# Minibinder variants against a putative NAD(P)H nitroreductase

The target was a putative NAD(P)H nitroreductase from Thermaceae.

Target sequence: MEPDTAPTLSPLPTSALLELIRRRRSIKQAQLRPDPIPREYVEWMLEAANWAPNHGASEPWRFTVFAGEARRALGESFARSYRLGIDPQKYNPQAEKAQLERVWLAPVWISIGMQPGGHHPEWEEVAAVGAAVHAAQLVAASLGLGAFWTSGMPVLHENTANFVGLKAPARLLGFLYVGYPAIPWPQGLRGDWQEKVAWRWG

Starting binder sequence: MKINLSEVISSGDREKLREIIEEAIERALEYFPEEEREDILESKRDLYALVASGTDPELLIVVRRYFREYGLQDLLEDVDARVRS

All structures and effects on binding described here were predicted by a model, and none was measured at the bench.

## 1. E30P

The model suggested that E30P left affinity far lower than that of the starting design, the first baseline. Binder E30, in helix 2, had no lasting contact with the target, yet the mutant could not be placed reliably. Proline lacks a backbone amide hydrogen and probably disrupted the helix beside the binder's contact residues Y31 and F32.

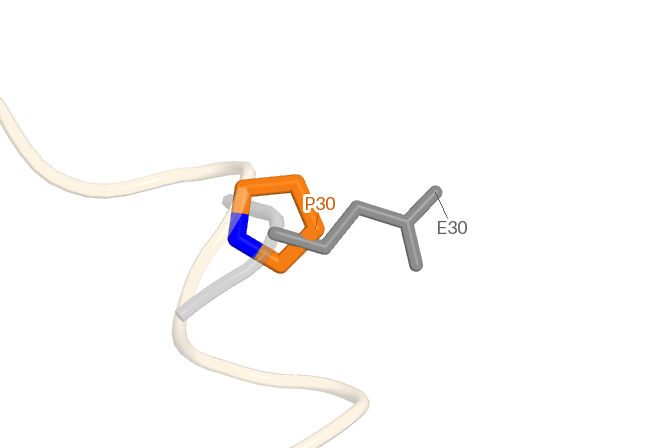
E30P overlaid on the baseline pose, with the old side chain gray and the new one orange; target residues, blue in close-ups, are too distant to appear. These views use one predicted model apiece and draw its polar contacts as dashes; only those that persist from model to model count as bonds in the text.

## 2. L72S

The replacement was L72S, and the predicted hold on the target became much looser. Binder loop residue L72 had only grazed target Q94, but with serine the binding mode was uncertain. So small a contact hardly explained the loss; leucine may also have supported the binder's own fold.

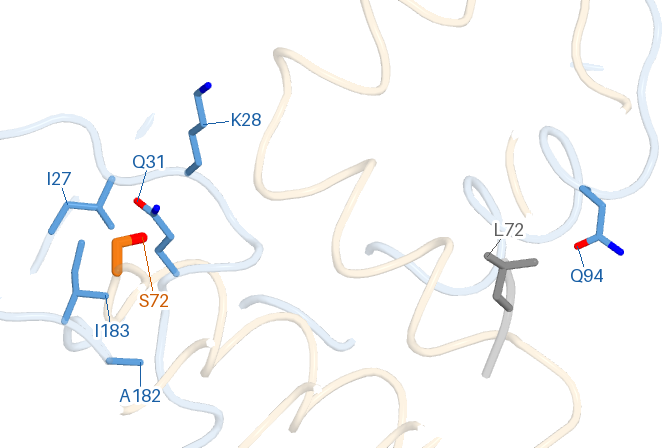
L72S overlaid on the baseline pose, with target residues including K28, Q31 and Q94.

## 3. E69T

When E69T was introduced, the modelled complex was much weaker. Binder E69, in helix 4, had rested against target Q29 and L105, whereas the mutant had no dependable placement. Short, β-branched threonine probably lacked the reach and suited the helix less well.

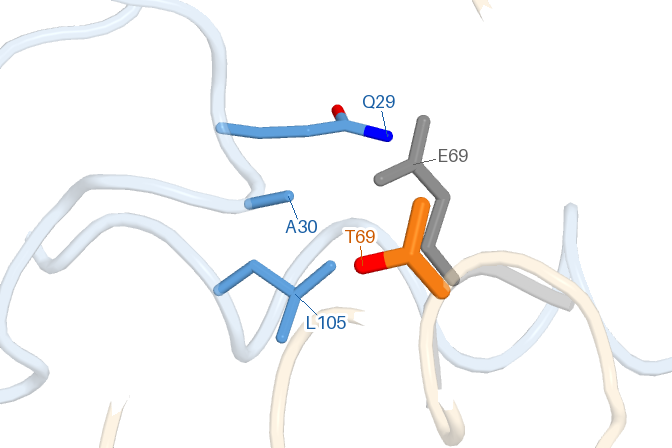
E69T with target Q29, A30 and L105.

## 4. V83A

V83A was assessed, and the verdict was a predicted gain. Binder V83, in helix 5, had made no consistent target contact, while alanine just brushed target W104. The smaller, helix-favoring residue may have eased the fit, although that faint contact did not establish a cause. This mutant became the baseline.

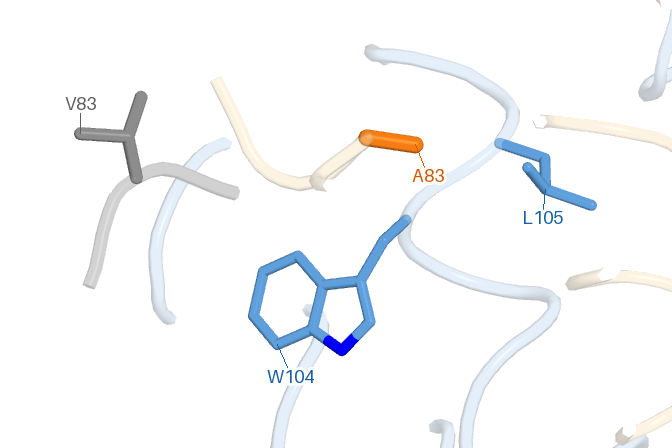
V83A with target W104 and L105, the previous binder overlaid on the new pose.

## 5. R65L

Carrying R65L, the binder was predicted to bind far worse than the baseline. Binder R65, in helix 4, had lain against target A30 and L105 and hydrogen-bonded to the target backbone at L32 and L105. A leucine side chain cannot donate such bonds, which probably explained why no convincing complex emerged.

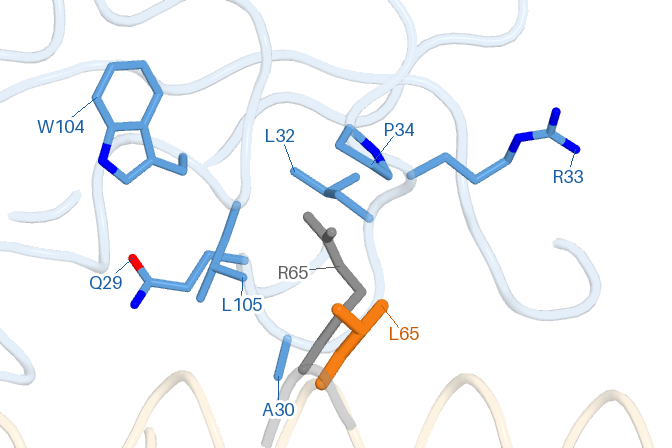
R65L with target residues including A30, L32 and L105.

## 6. E42K

According to the model, E42K left affinity lower than before. Binder E42, in helix 3, had formed a salt bridge with target K28. Lysine put a like charge beside that residue, and the bridge from binder D46 also disappeared. New hydrogen bonds to target K28, from binder S43 and the backbone of binder D39, apparently did not make up the difference.

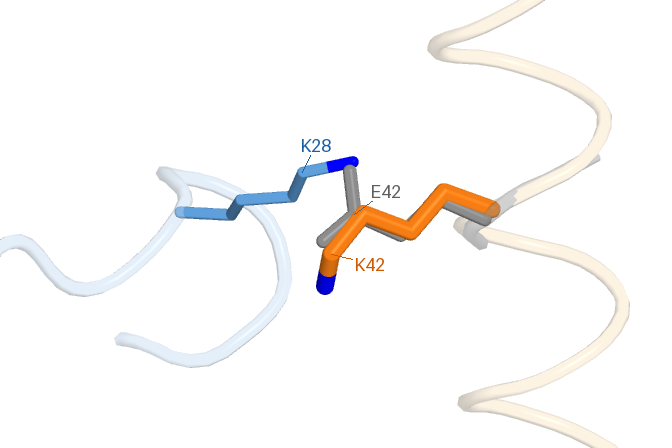
E42K with target K28.

## 7. R65W

The change was R65W, and its computed effect was a much looser hold. The arginine's contacts with target A30, L32 and L105 gave way to an uncertain placement. Tryptophan's rigid ring, with a single donor, probably could not reproduce the bonds that arginine made to the target backbone.

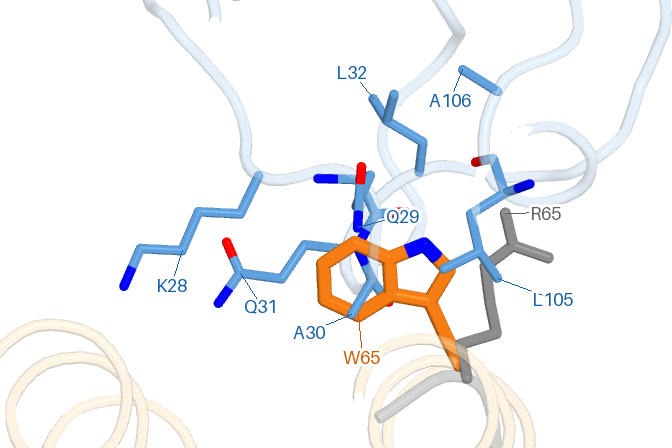
R65W overlaid on the baseline pose, with target residues including A30, L32 and L105.

## 8. R65V

With R65V introduced, the predicted complex was far weaker. The model found no trustworthy arrangement for this mutant. Valine presumably lacked both the length to reach target A30 and L105 and the donors to bond with the target backbone.

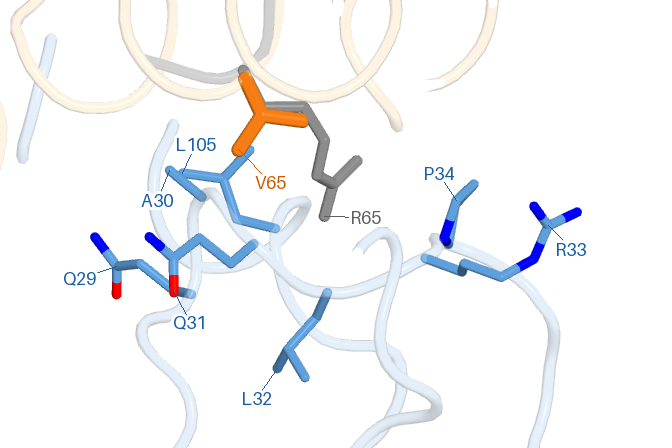
R65V overlaid on the baseline pose, near target A30, L32 and L105.

## 9. R64K

R64K was evaluated, and the predicted verdict was neutral. Neither arginine nor lysine at this helix 4 position engaged the target consistently, and the positive charge was preserved. The baseline kept R64.

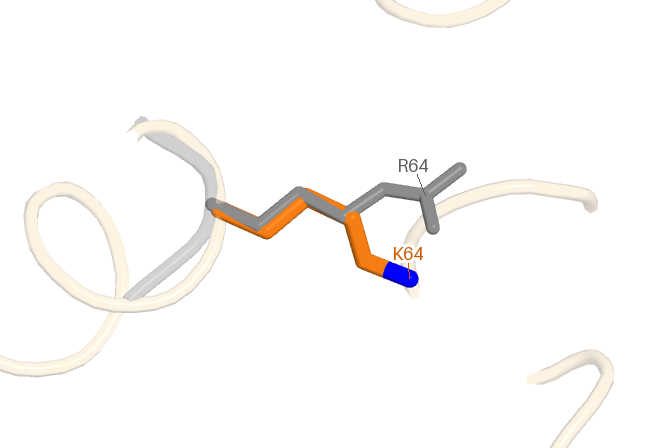
R64K, with no target residue near enough to be drawn.

## 10. R68H

With R68H, the binder was expected to bind worse than the baseline. Binder R68, in helix 4, had lain along target E101, W104 and L105 and formed a salt bridge with E101. Histidine still touched target E101 and L105 and hydrogen-bonded to the E101 backbone. However, it lost the bridge and the contact with target W104, probably because it is shorter and mostly uncharged.

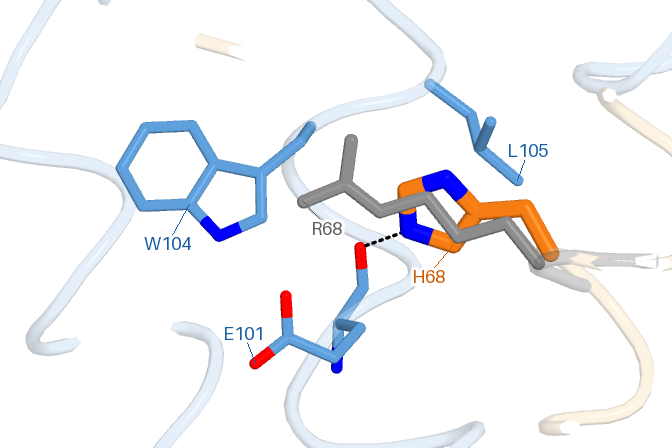
R68H with target E101, W104 and L105.

## 11. R65F

The model indicated that R65F left affinity far below the baseline's. As with leucine, tryptophan and valine, no reliable binding mode remained. The shared result suggested that hydrophobic contact with target A30 and L105 could not substitute for arginine's hydrogen bonds to the target backbone.

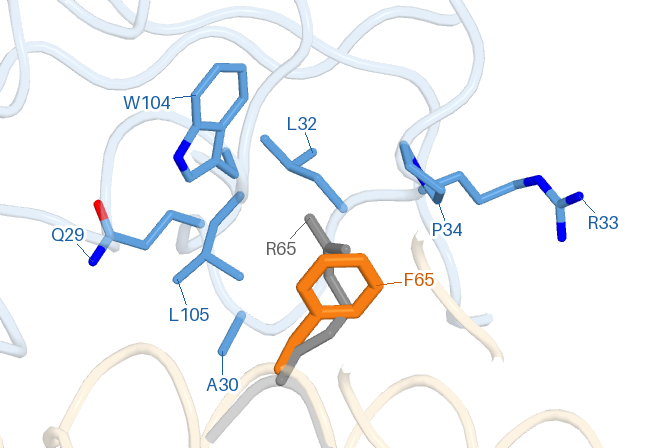
R65F overlaid on the baseline pose, with target residues including A30, L32, W104 and L105.

## 12. Y66F

The replacement was Y66F, and the modelled hold was about the same. Binder Y66, in helix 4, had contacted target A30 and Q31 and hydrogen-bonded to Q31. Phenylalanine, lacking the hydroxyl, only skimmed target A30. Meanwhile, binder R65 gained a hydrogen bond to the backbone of target Q29, and binder E69 also bonded to that residue, perhaps offsetting the loss. The baseline kept Y66.

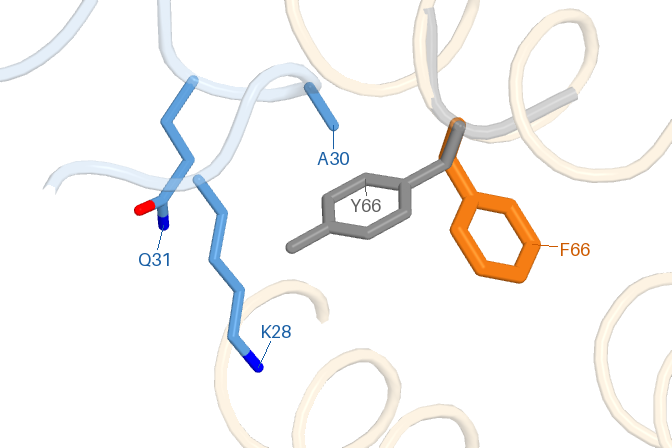
Y66F with target K28, A30 and Q31.

## 13. E42L

When E42L was introduced, the computed complex was much weaker. Leucine removed the carboxylate that had paired with target K28, and the binder's placement became doubtful. It fared worse than lysine, so repulsion alone could not explain this position. Losing the salt bridge probably hurt both mutants, with the lysine mutant cushioned by its new hydrogen bonds.

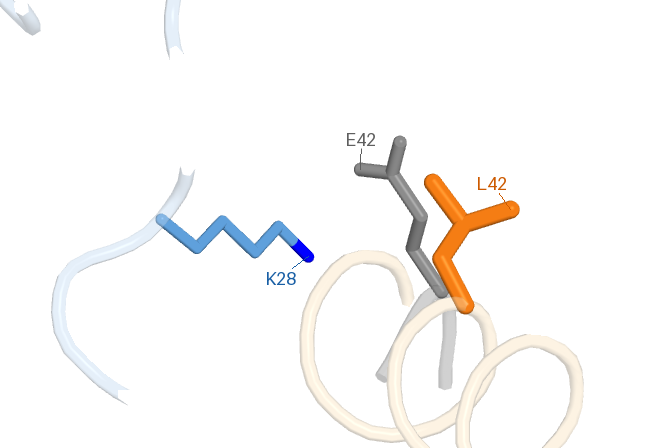
E42L with target K28.

## 14. V62Y

V62Y was assessed, and the verdict was a large predicted loss. Binder V62, in helix 4, had sat against target Q31, but with tyrosine the model settled on no clear complex. The aromatic ring was probably too bulky for the space.

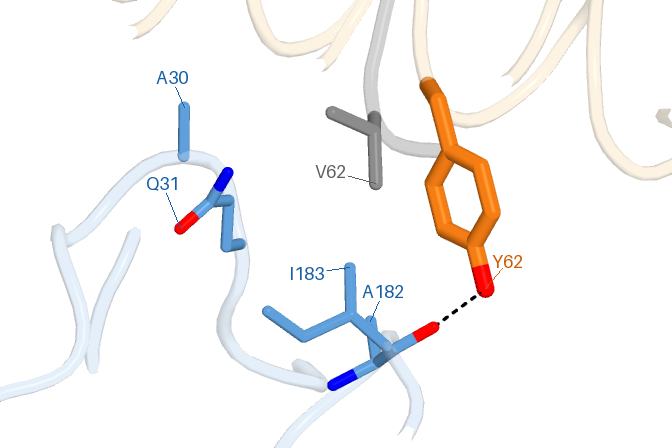
V62Y with target A30, Q31, A182 and I183.

## 15. I25A

Carrying I25A, the binder was predicted to bind less well than the baseline. Neither residue at this helix 2 position kept contact with the target. Elsewhere, binder Y66 lost its contact with target A30 and its hydrogen bond to target Q31, while binder E69 gained a bond to target Q29. Trimming the isoleucine may have loosened the binder's internal packing and shifted helix 4.

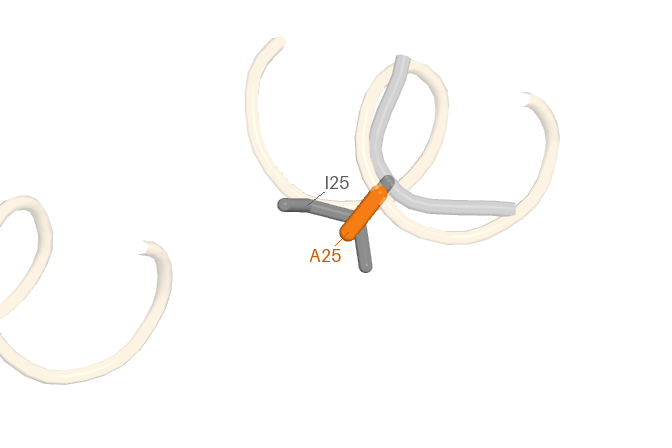
I25A, with no target residue close enough to appear.

## 16. Y31A

The model suggested that Y31A left affinity far higher than before. Binder Y31, in helix 2, had leaned on target N92 and Q94, and alanine kept only the Q94 contact. Hydrogen bonds appeared between binder R65 and the backbone of target Q29, and between the backbone of binder Y70 and target Q94. Removing the ring may have let helix 4 seat more closely. This replacement was kept.

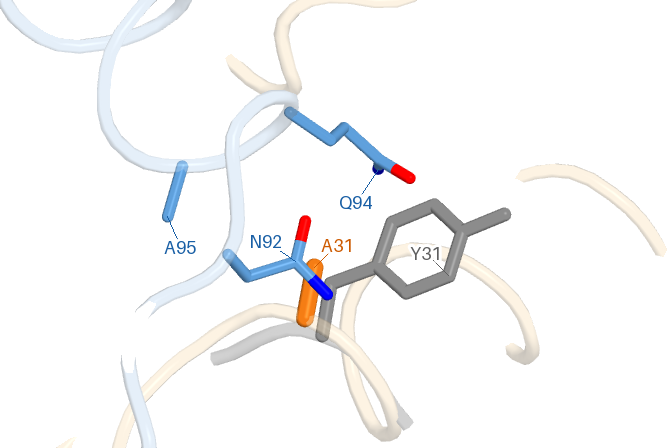
Y31A with target N92, Q94 and A95.

## The best design and what the predictions favored

The best design carried V83A and Y31A. It ranked far above the start in predicted binding, and its interface was modelled with confidence.

Final binder sequence: MKINLSEVISSGDREKLREIIEEAIERALEAFPEEEREDILESKRDLYALVASGTDPELLIVVRRYFREYGLQDLLEDVDARARS

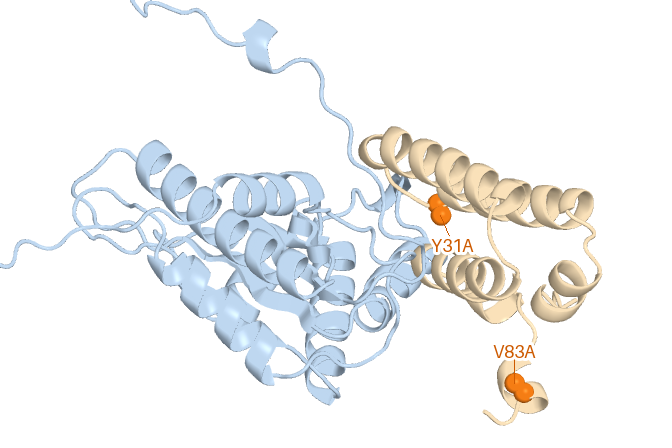
The whole final complex, with the target pale blue, the binder pale orange, and the changed binder side chains A31 and A83 as orange spheres.

The predictions favored long, charged side chains along binder helix 4. There, R65 bonded to the target backbone at Q29, L32 and L105, R68 paired with target E101 while covering W104 and L105, and E69 reached target Q29 and L105. They also favored an acid at binder position 42, which joined binder D46 in pairing with target K28. Binder F32 against target A95 and A98, and binder D74 paired with target K97, extended the interface but were never varied.

Alanine was preferred at binder positions 31 and 83, and compact valine over tyrosine at 62. Smaller was not always better, since binder I25 and L72 were worth keeping despite little or no target contact. The binder tolerated lysine at 64 and phenylalanine at 66. The predictions argued against hydrophobic replacements at 65, removing the acid at 42, shortening 68 or 69, and placing proline at 30 in helix 2.